The target is methylated-DNA--protein-cysteine methyltransferase, a DNA repair protein: MKKVFFYDTAIGRIGIAENGAGITDLFFDEVDMPKGSVLEETELLKETAKQLKEYLEGERKNFELLLCSEGTKFQKKVWEALESIPYGETRTYKQIAEQIGNPKACRAVGMANNKNPISIIIPCHRVIGSNGRLVGYGGGIEMKKKLIDIENQPSKMSQI

The starting design is a 64-residue minibinder: MALKIFSKYLTKAEMALAIEYLSANTMRQFFRRIKRAKNPRQRRKIFRALKKLVKRNMRRKARQ

Backbone model:
């Protein structure tokens, strides 16, 4: 049974879910709330929201959270590859396909990227088209651009 | 306590890496979850989540 809580953030209201082992979902629309879940703020959900808010304010570059993504073996392989993309960097869908050992799977990688259950924390926004254009994102193209812009701004410490 | 549970699911090397690469807050949260776990299947999921987090933090440091 998943536990869900909602948080108001700089990017709007978001839902975060966990299954007792780790974070399973981060979603932007209440229709994406996991079926059969219960509304209960856990210590992991609270910590996740704290880290997310720090990230959105430019104060955190990396998440340190227990994750338990659910999906096919191929999807998990793609999402794990996304987790390897450093803050402030991007990769093409082709580069991810090559990294997972299946260089011909660009379309399937794109579909797996769009099915990312834990948006932002698994950084699907860091994957772009080969021409540098933003394509497809569960939270919308404007959200993807906003997240990339956050990661490209100078840190408050570096501005001094 | 939870150290005996760790040795059942982690090698000594894996435990040393977790201590080195994870914050004290993360280890406390992990510890509480292991203590609350109701069955071996849930424990395995929690340990898998920990190992993946350790691996992720190690990769980040190796790129510096």
């Amino acid at each position: 049974m998943k536990k869900v809580f909602f948080y108001d953030t700089a990017i709007g209201r978001i839902g975060i879910a966990e299954n007792g082992a780790g974070i399973t979902d981060l979603f932007f629309d209440e229709v994406d709330m996991p079926k059969g879940s219960v509304l209960e703020e856990t210590e992991l959900l609270k910590e996740t929201a704290k880290q997310l808010k720090e990230y959105l304010e430019g104060e955190r570059k990396n998440f340190e959270l227990l994750l338990c993504s659910e999906g096919t073996k191929f999807q998990k392989k793609v999402w794990e590859a996304l987790e390897s993309i450093p803050y402030g960097e991007t990769r093409t869908y082709k580069q991810i396909a090559e990294q997972i050992g299946n260089p011909k799977a660009c379309r399937a990688v794109g579909m797996a990227n769009n099915k990312n259950p834990i948006s932002i924390i698994i950084p699907c926004h860091r994957v772009i088209g080969s021409n540098g254009r933003l394509v497809g994102y569960g939270g919308g193209i404007e959200m993807k651009k906003k997240l990339i812009d956050i990661e490209n701004q100078p840190s408050k410490m570096s501005q001094i | 306590m939870a150290l005996k549970i760790f040795s059942k699911y982690l090698t000594k090397a894996e435990m040393a890496l977790a201590i080195e690469y994870l914050s004290a807050n993360t280890m406390r949260q992990f510890f509480r979850r292991i203590k609350r776990a109701k069955n071996p299947r849930q424990r395995r999921k929690i340990f898998r989540a920990l190992k993946k987090l350790v691996k992720r933090n190690m990769r980040r440091k190796a790129r510096q």

The site is mostly loop: target residues Asn19 to Gly22, Asn62 to Cys68, and Pro86. Target helices add Glu43, Leu44, Glu47, Glu83 and Ser84. The binder meets this surface with its third and fourth helices and the loop before them. All structures and binding effects here are computed, not measured, and may be mistaken.

The first candidate is A49T, in the binder's fourth helix, where alanine rests on target Leu66. There is reason to expect that A49T makes binding weaker than in the starting design. No reliable bound structure emerges. Threonine branches close to the backbone, which may be awkward in a helix pressed against the target.

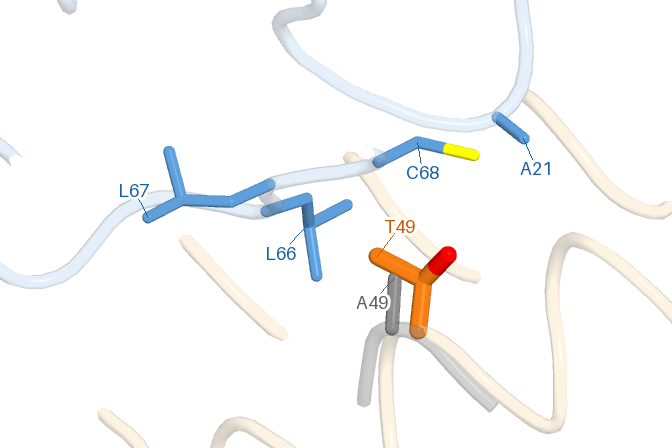
A49T beside target Ala21, Leu66, Leu67 and Cys68, with the old side chain gray, the new one orange and the target blue. Each close-up shows one of several predicted models, with close polar atoms joined by dashes; only those that persist from model to model count as bonds in the text.

S23D changes a loop serine that hydrogen-bonds to target Glu64 through both backbone and side chain. It is predicted to make binding much weaker. The complex cannot be modelled with confidence, but a likely cause is that aspartate replaces a hydrogen-bond donor with a negative charge facing another.

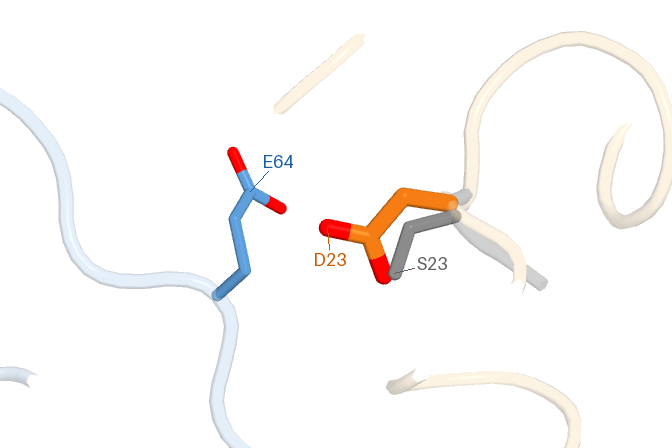
S23D and target Glu64.

N25R/T26S/R33A alters the third helix. Asn25 grazes target Glu47, and Thr26 hydrogen-bonds to and lies against target Glu64. Arg33 forms a salt bridge with target Glu18, bonds to the Gly20 backbone and touches Leu44. This variant is expected to bind far less avidly than the starting design. Its placement is uncertain. Shrinking two contact residues may cost packing, though the three effects cannot be separated.

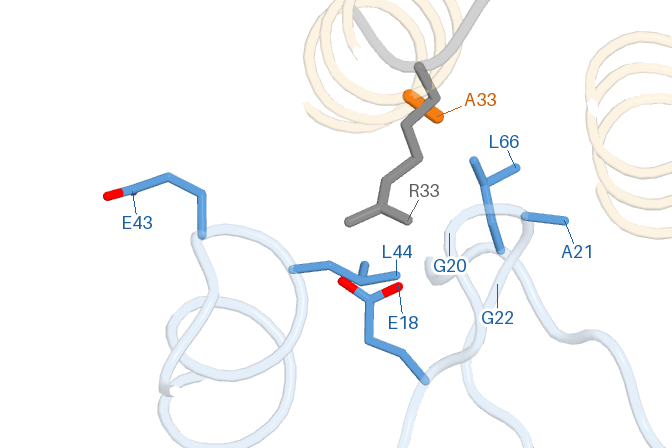
R33A among target Glu18, Gly20, Ala21, Leu44 and Leu66.

A49N/R63Q changes the alanine on target Leu66 and an arginine that bonds to the target's Ser84 backbone and rests on Pro86, near Arg91. Grafting the pair onto the starting design greatly improves its predicted grip. Asn49 hydrogen-bonds to the target backbone at Ala21 and Leu67 and touches Cys68, while Gln63 keeps the Ser84 bond. Bridging two target loops could explain the gain, as could removing a positive charge near Arg91. Both substitutions are carried forward.

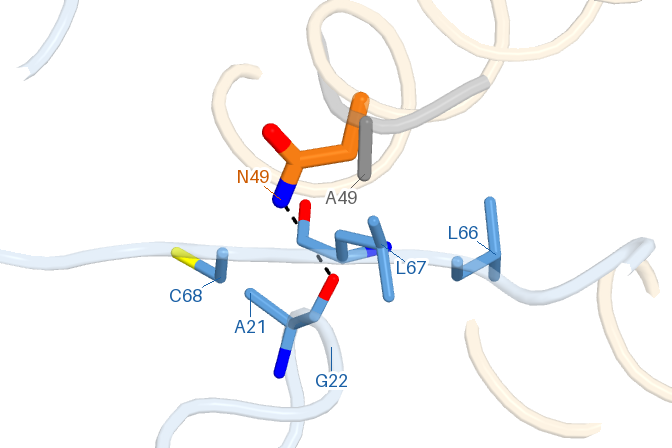
A49N with target Ala21, Leu66, Leu67 and Cys68.

R60H replaces an arginine that lies against target Asn62 and bonds to the Phe63 backbone. Introducing it is expected to raise binding over the best design so far. Histidine retains only the Asn62 contact, so the contacts do not explain the improvement. His60 is kept.

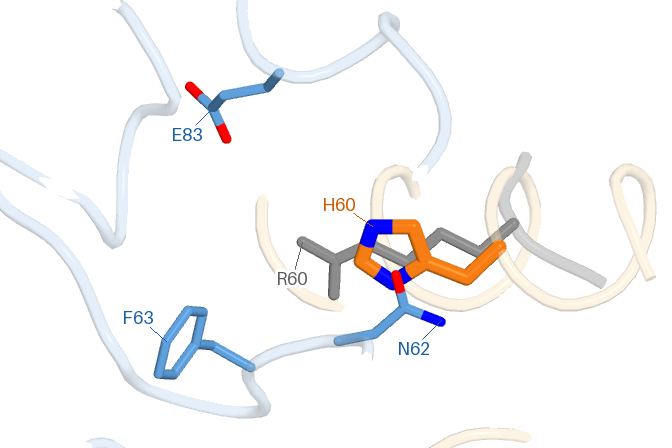
R60H near target Asn62 and Phe63.

R33M removes the arginine that reaches target Glu18, Gly20 and Leu44. When it is applied, modelled binding should strengthen. Methionine gives up the salt bridge and hydrogen bond but nestles against target Ala21, Leu44 and Leu66. This nonpolar patch probably suits a flexible hydrophobic side chain better than a charged one. Met33 joins the design.

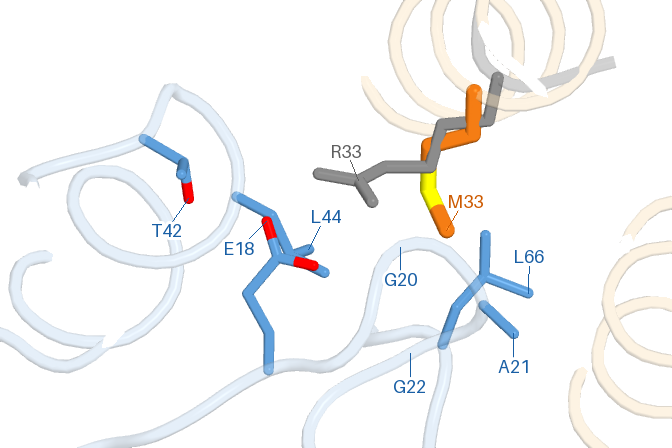
R33M with target Glu18, Gly20, Ala21, Leu44 and Leu66.

S23T returns to the serine bonded to target Glu64. There is reason to expect that it makes binding neither stronger nor weaker. Threonine preserves both hydrogen bonds and adds some packing. Read alongside S23D, this suggests that the hydroxyl matters and a methyl group is tolerated. Ser23 stays.

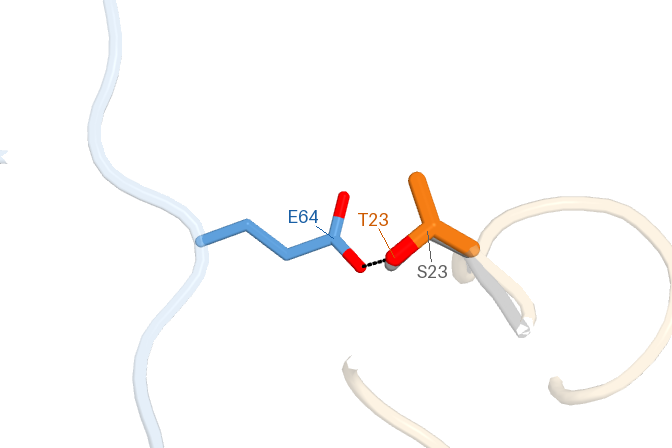
S23T and target Glu64.

K45R changes a fourth-helix lysine resting on target Ala21. It makes predicted binding essentially no different. Arginine makes the same contact, presumably through its similar hydrocarbon stem, and is not adopted.

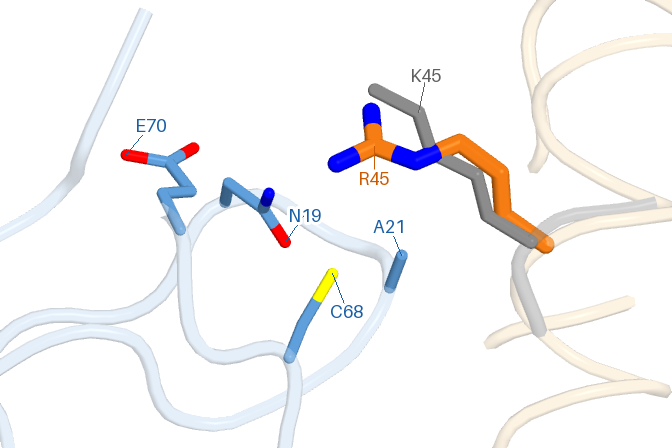
K45R near target Asn19, Ala21 and Cys68.

Next comes Q29I/F47A/N57R. Gln29 touches target Glu43 and bonds to its backbone, the binder's Phe47 has no lasting target contact, and Asn57 bonds to and lies against target Glu64. This variant is predicted to bind more avidly than the best design so far. Ile29 settles against target Leu44 and Glu47, Arg57 forms a salt bridge with Glu64, and Ala47 makes no steady contact. The binder's Arg28 and Arg32 also gain salt bridges to target Glu43. Nonpolar packing and charge pairing may both contribute, and all three substitutions go forward together.

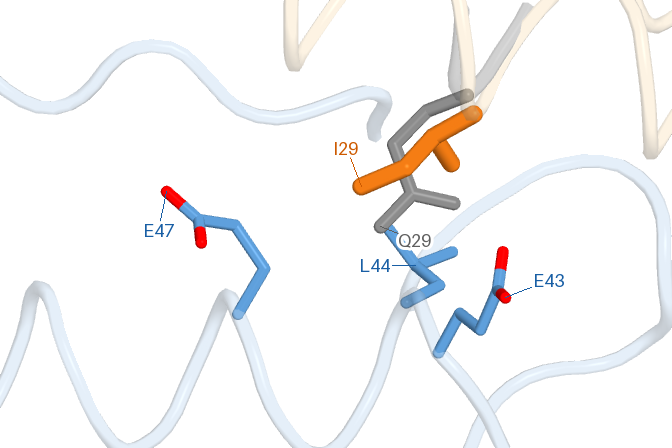
Q29I with target Glu43, Leu44 and Glu47.

L22E/I46L/L50R changes three hydrophobic residues, which touch target Glu64, Ala21 and Leu66, respectively. Grafting it onto the best design so far is predicted to loosen the grip severely. No dependable complex is obtained. A glutamate beside Glu64 and an arginine against Leu66 are both plausible culprits.

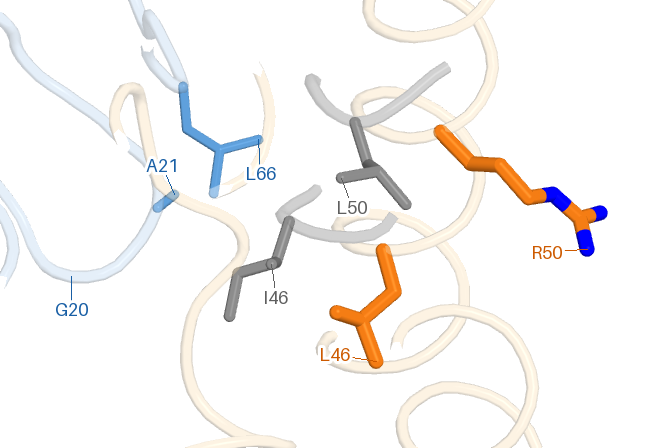
I46L and L50R, overlaid on the earlier design's pose, with target Gly20, Ala21 and Leu66.

R28K exchanges an arginine that forms a salt bridge with target Glu43. Introducing it is expected to leave binding intact. Lysine makes no persistent contact, so this bridge seems dispensable, perhaps because the binder's Arg32 also pairs with Glu43. The design keeps Arg28.

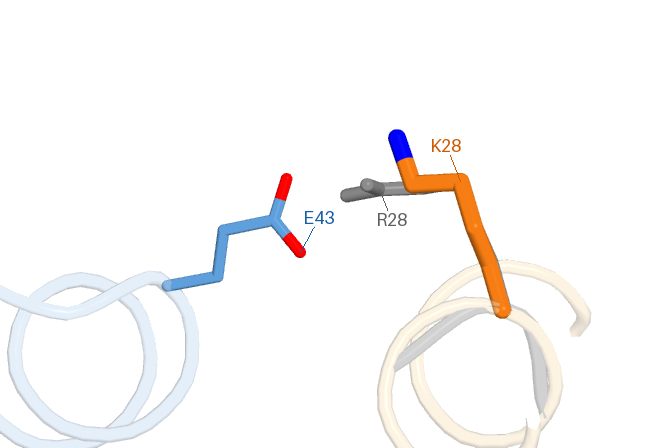
R28K and target Glu43.

Q42H replaces a glutamine bonded to the backbone of target Asn19. When it is applied, predicted binding should persist unchanged. Histidine has no steady partner, which suggests that the original bond contributes little. Gln42 remains.

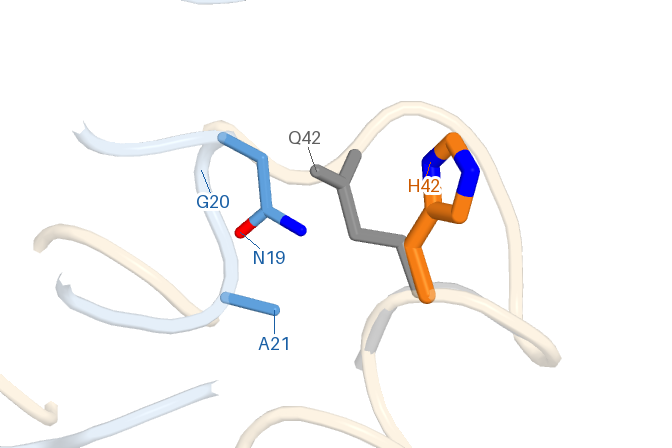
Q42H near target Asn19, Gly20 and Ala21.

K45E reverses the charge of the lysine now touching target Ala21 and Cys68. There is reason to expect that binding stays about the same. Glutamate keeps both contacts. With lysine, arginine and glutamate all tolerated, charge appears unimportant here, and Lys45 stays.

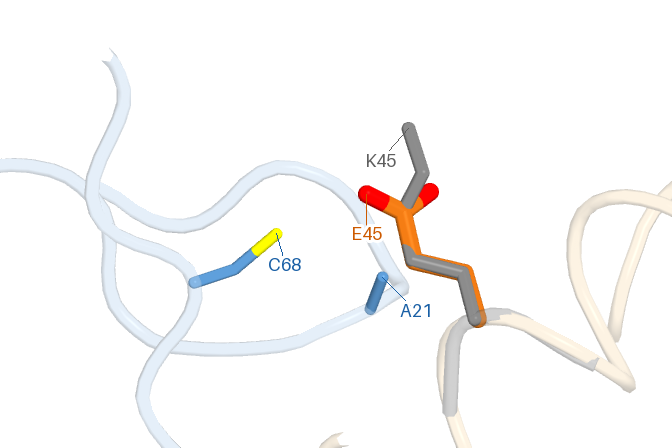
K45E with target Ala21 and Cys68.

L53V shortens a leucine lying across target Glu64, Leu65 and Leu66. It makes modelled binding about the same as before. Valine loses Leu65 but still reaches the other two, apparently supplying enough nonpolar surface. Leu53 is retained.

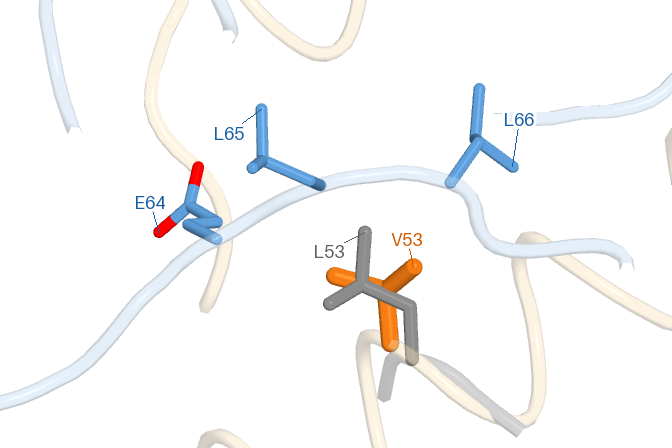
L53V with target Glu64, Leu65 and Leu66.

L22H/R59Y/H60S changes residues resting on target Glu64, Ser84 and Asn62, respectively. This variant is predicted to bind far less avidly than the best design so far. His22 still meets Glu64, but Tyr59 and Ser60 only brush their partners. The binder's Leu53 and Arg56 also lose contacts with target Leu65 to Leu67, although its Phe30 gains some. The fourth helix may be less well seated, but no single substitution can be blamed.

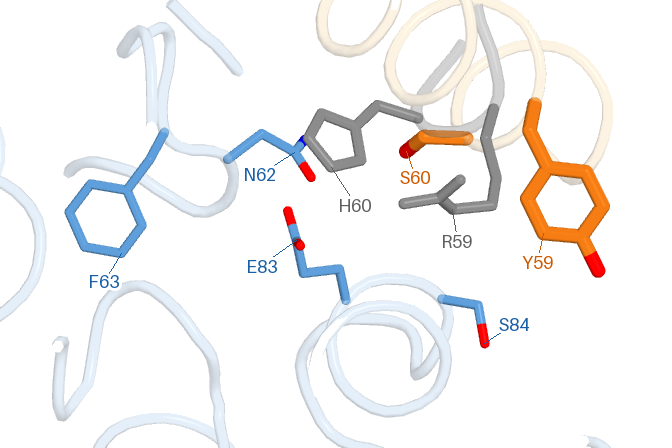
R59Y and H60S near target Asn62, Phe63, Glu83 and Ser84.

I29Y/K45E/L53P changes the isoleucine on target Leu44 and Glu47, the lysine on Ala21 and Cys68, and the leucine on Glu64 to Leu66. Grafting it onto the best design so far sharply loosens the computed grip. No trustworthy placement is found. Since K45E alone is neutral, suspicion falls on the others: proline may disrupt the fourth helix, and tyrosine may be too bulky.

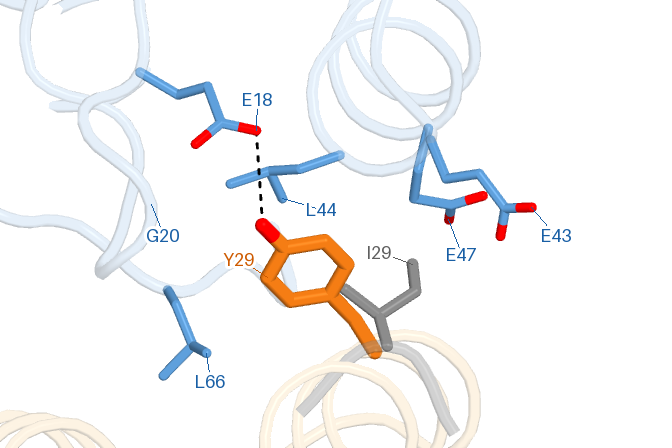
I29Y among target Glu43, Leu44, Glu47 and Leu66.

R56W replaces an arginine that bonds to the target's Leu65 backbone, touches Leu67 and Glu83, and forms a salt bridge with Glu83. Introducing it is predicted to lower binding. Tryptophan instead touches target Asn62 and bonds to the Glu83 backbone, while the binder's Leu53, Arg57 and Arg59 each lose a contact. A rigid, neutral ring probably cannot replace arginine's reach and charge.

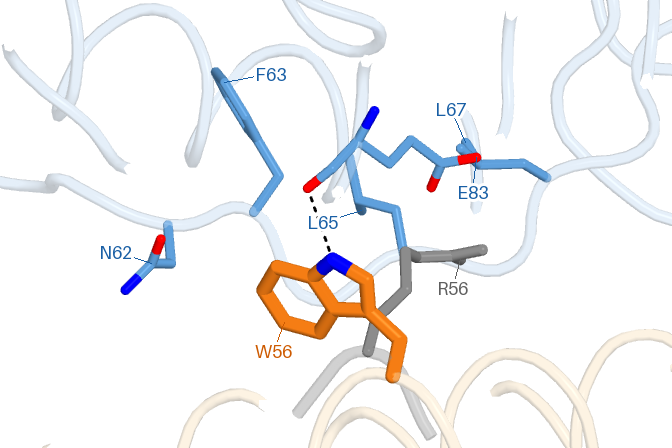
R56W with target Asn62, Leu65, Leu67 and Glu83.

L50V/L53N/R59I changes the leucine on target Leu66, the leucine across Glu64 to Leu66, and the arginine on Ser84. When it is applied, modelled binding should weaken. Val50 and Asn53 still touch Leu66, and Asn53 bonds to the target's Leu67 backbone, but Ile59 has no steady contact. The binder shifts, losing the Ser23 backbone bond and a Thr26 bond to target Glu64, though Thr26 gains one to that residue's backbone. Reduced hydrophobic bulk may be what lets it slide.

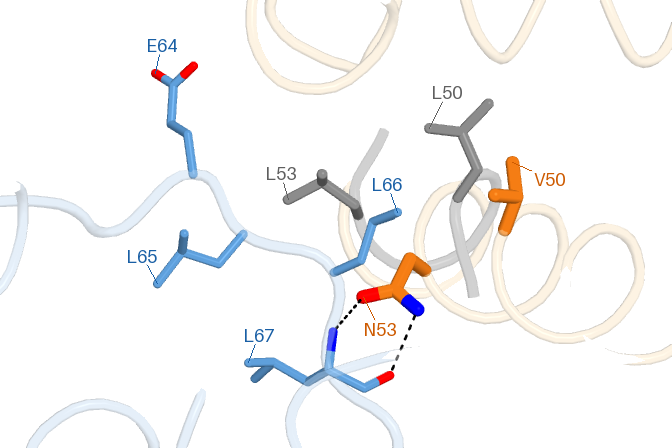
L53N and L50V with target Glu64, Leu65, Leu66 and Leu67.

F30Y/M33W/Q63A changes a phenylalanine grazing target Leu66, the methionine on Ala21, Leu44 and Leu66, and the glutamine on Ser84 and Pro86. There is reason to expect that it makes binding weaker. Trp33 adds target Glu18, Gly20 and Gly22 to the old contacts, but Tyr30 and Ala63 have no steady partners, and Ile29 loses target Leu44 and Glu47. The large ring may displace neighboring packing, or the lost Ser84 bond may matter.

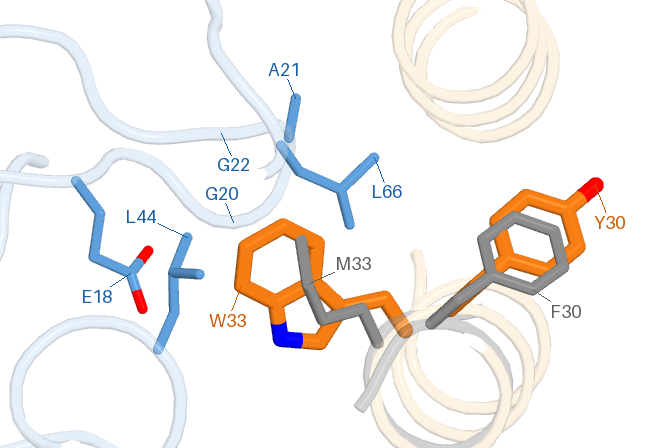
M33W and F30Y near target Glu18, Gly20, Ala21, Gly22, Leu44 and Leu66.

The best design overall carries Q29I/R33M/F47A/A49N/N57R/R60H/R63Q. It has a confidently modelled interface and is predicted to bind far better than the starting design: MALKIFSKYLTKAEMALAIEYLSANTMRIFFRMIKRAKNPRQRRKIARNLKKLVKRRMRHKAQQ

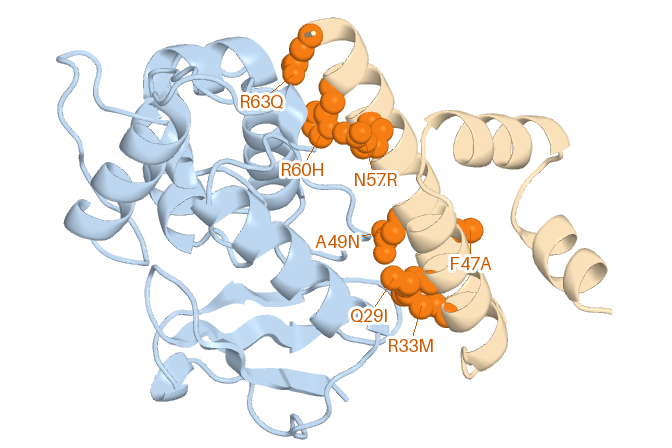
The final complex, with the target pale blue, the binder pale orange and the side chains that differ from the start as orange spheres.

The predictions favor hydrophobic cover for target Ala21, Leu44 and Leu66, supplied by the binder's Ile29, Met33, Ile46, Leu50 and Leu53, with valine also acceptable at 53. They favor hydrogen-bond donors and positive charge toward the target's acids: serine or threonine at 23, Thr26 and Arg57 for Glu64, and Arg56 for Glu83. Asn49 and Gln63, favored as a pair, bond to the target backbone, and histidine is preferred to arginine at 60. Binder positions 28, 42 and 45 tolerate the changes tried.

The predictions argue against aspartate at 23, threonine at 49 and tryptophan at 56. Less certainly, because these appear only in combinations, they disfavor an acid at 22, a charge at 50, proline or asparagine at 53, and large aromatic rings at 29 and 33.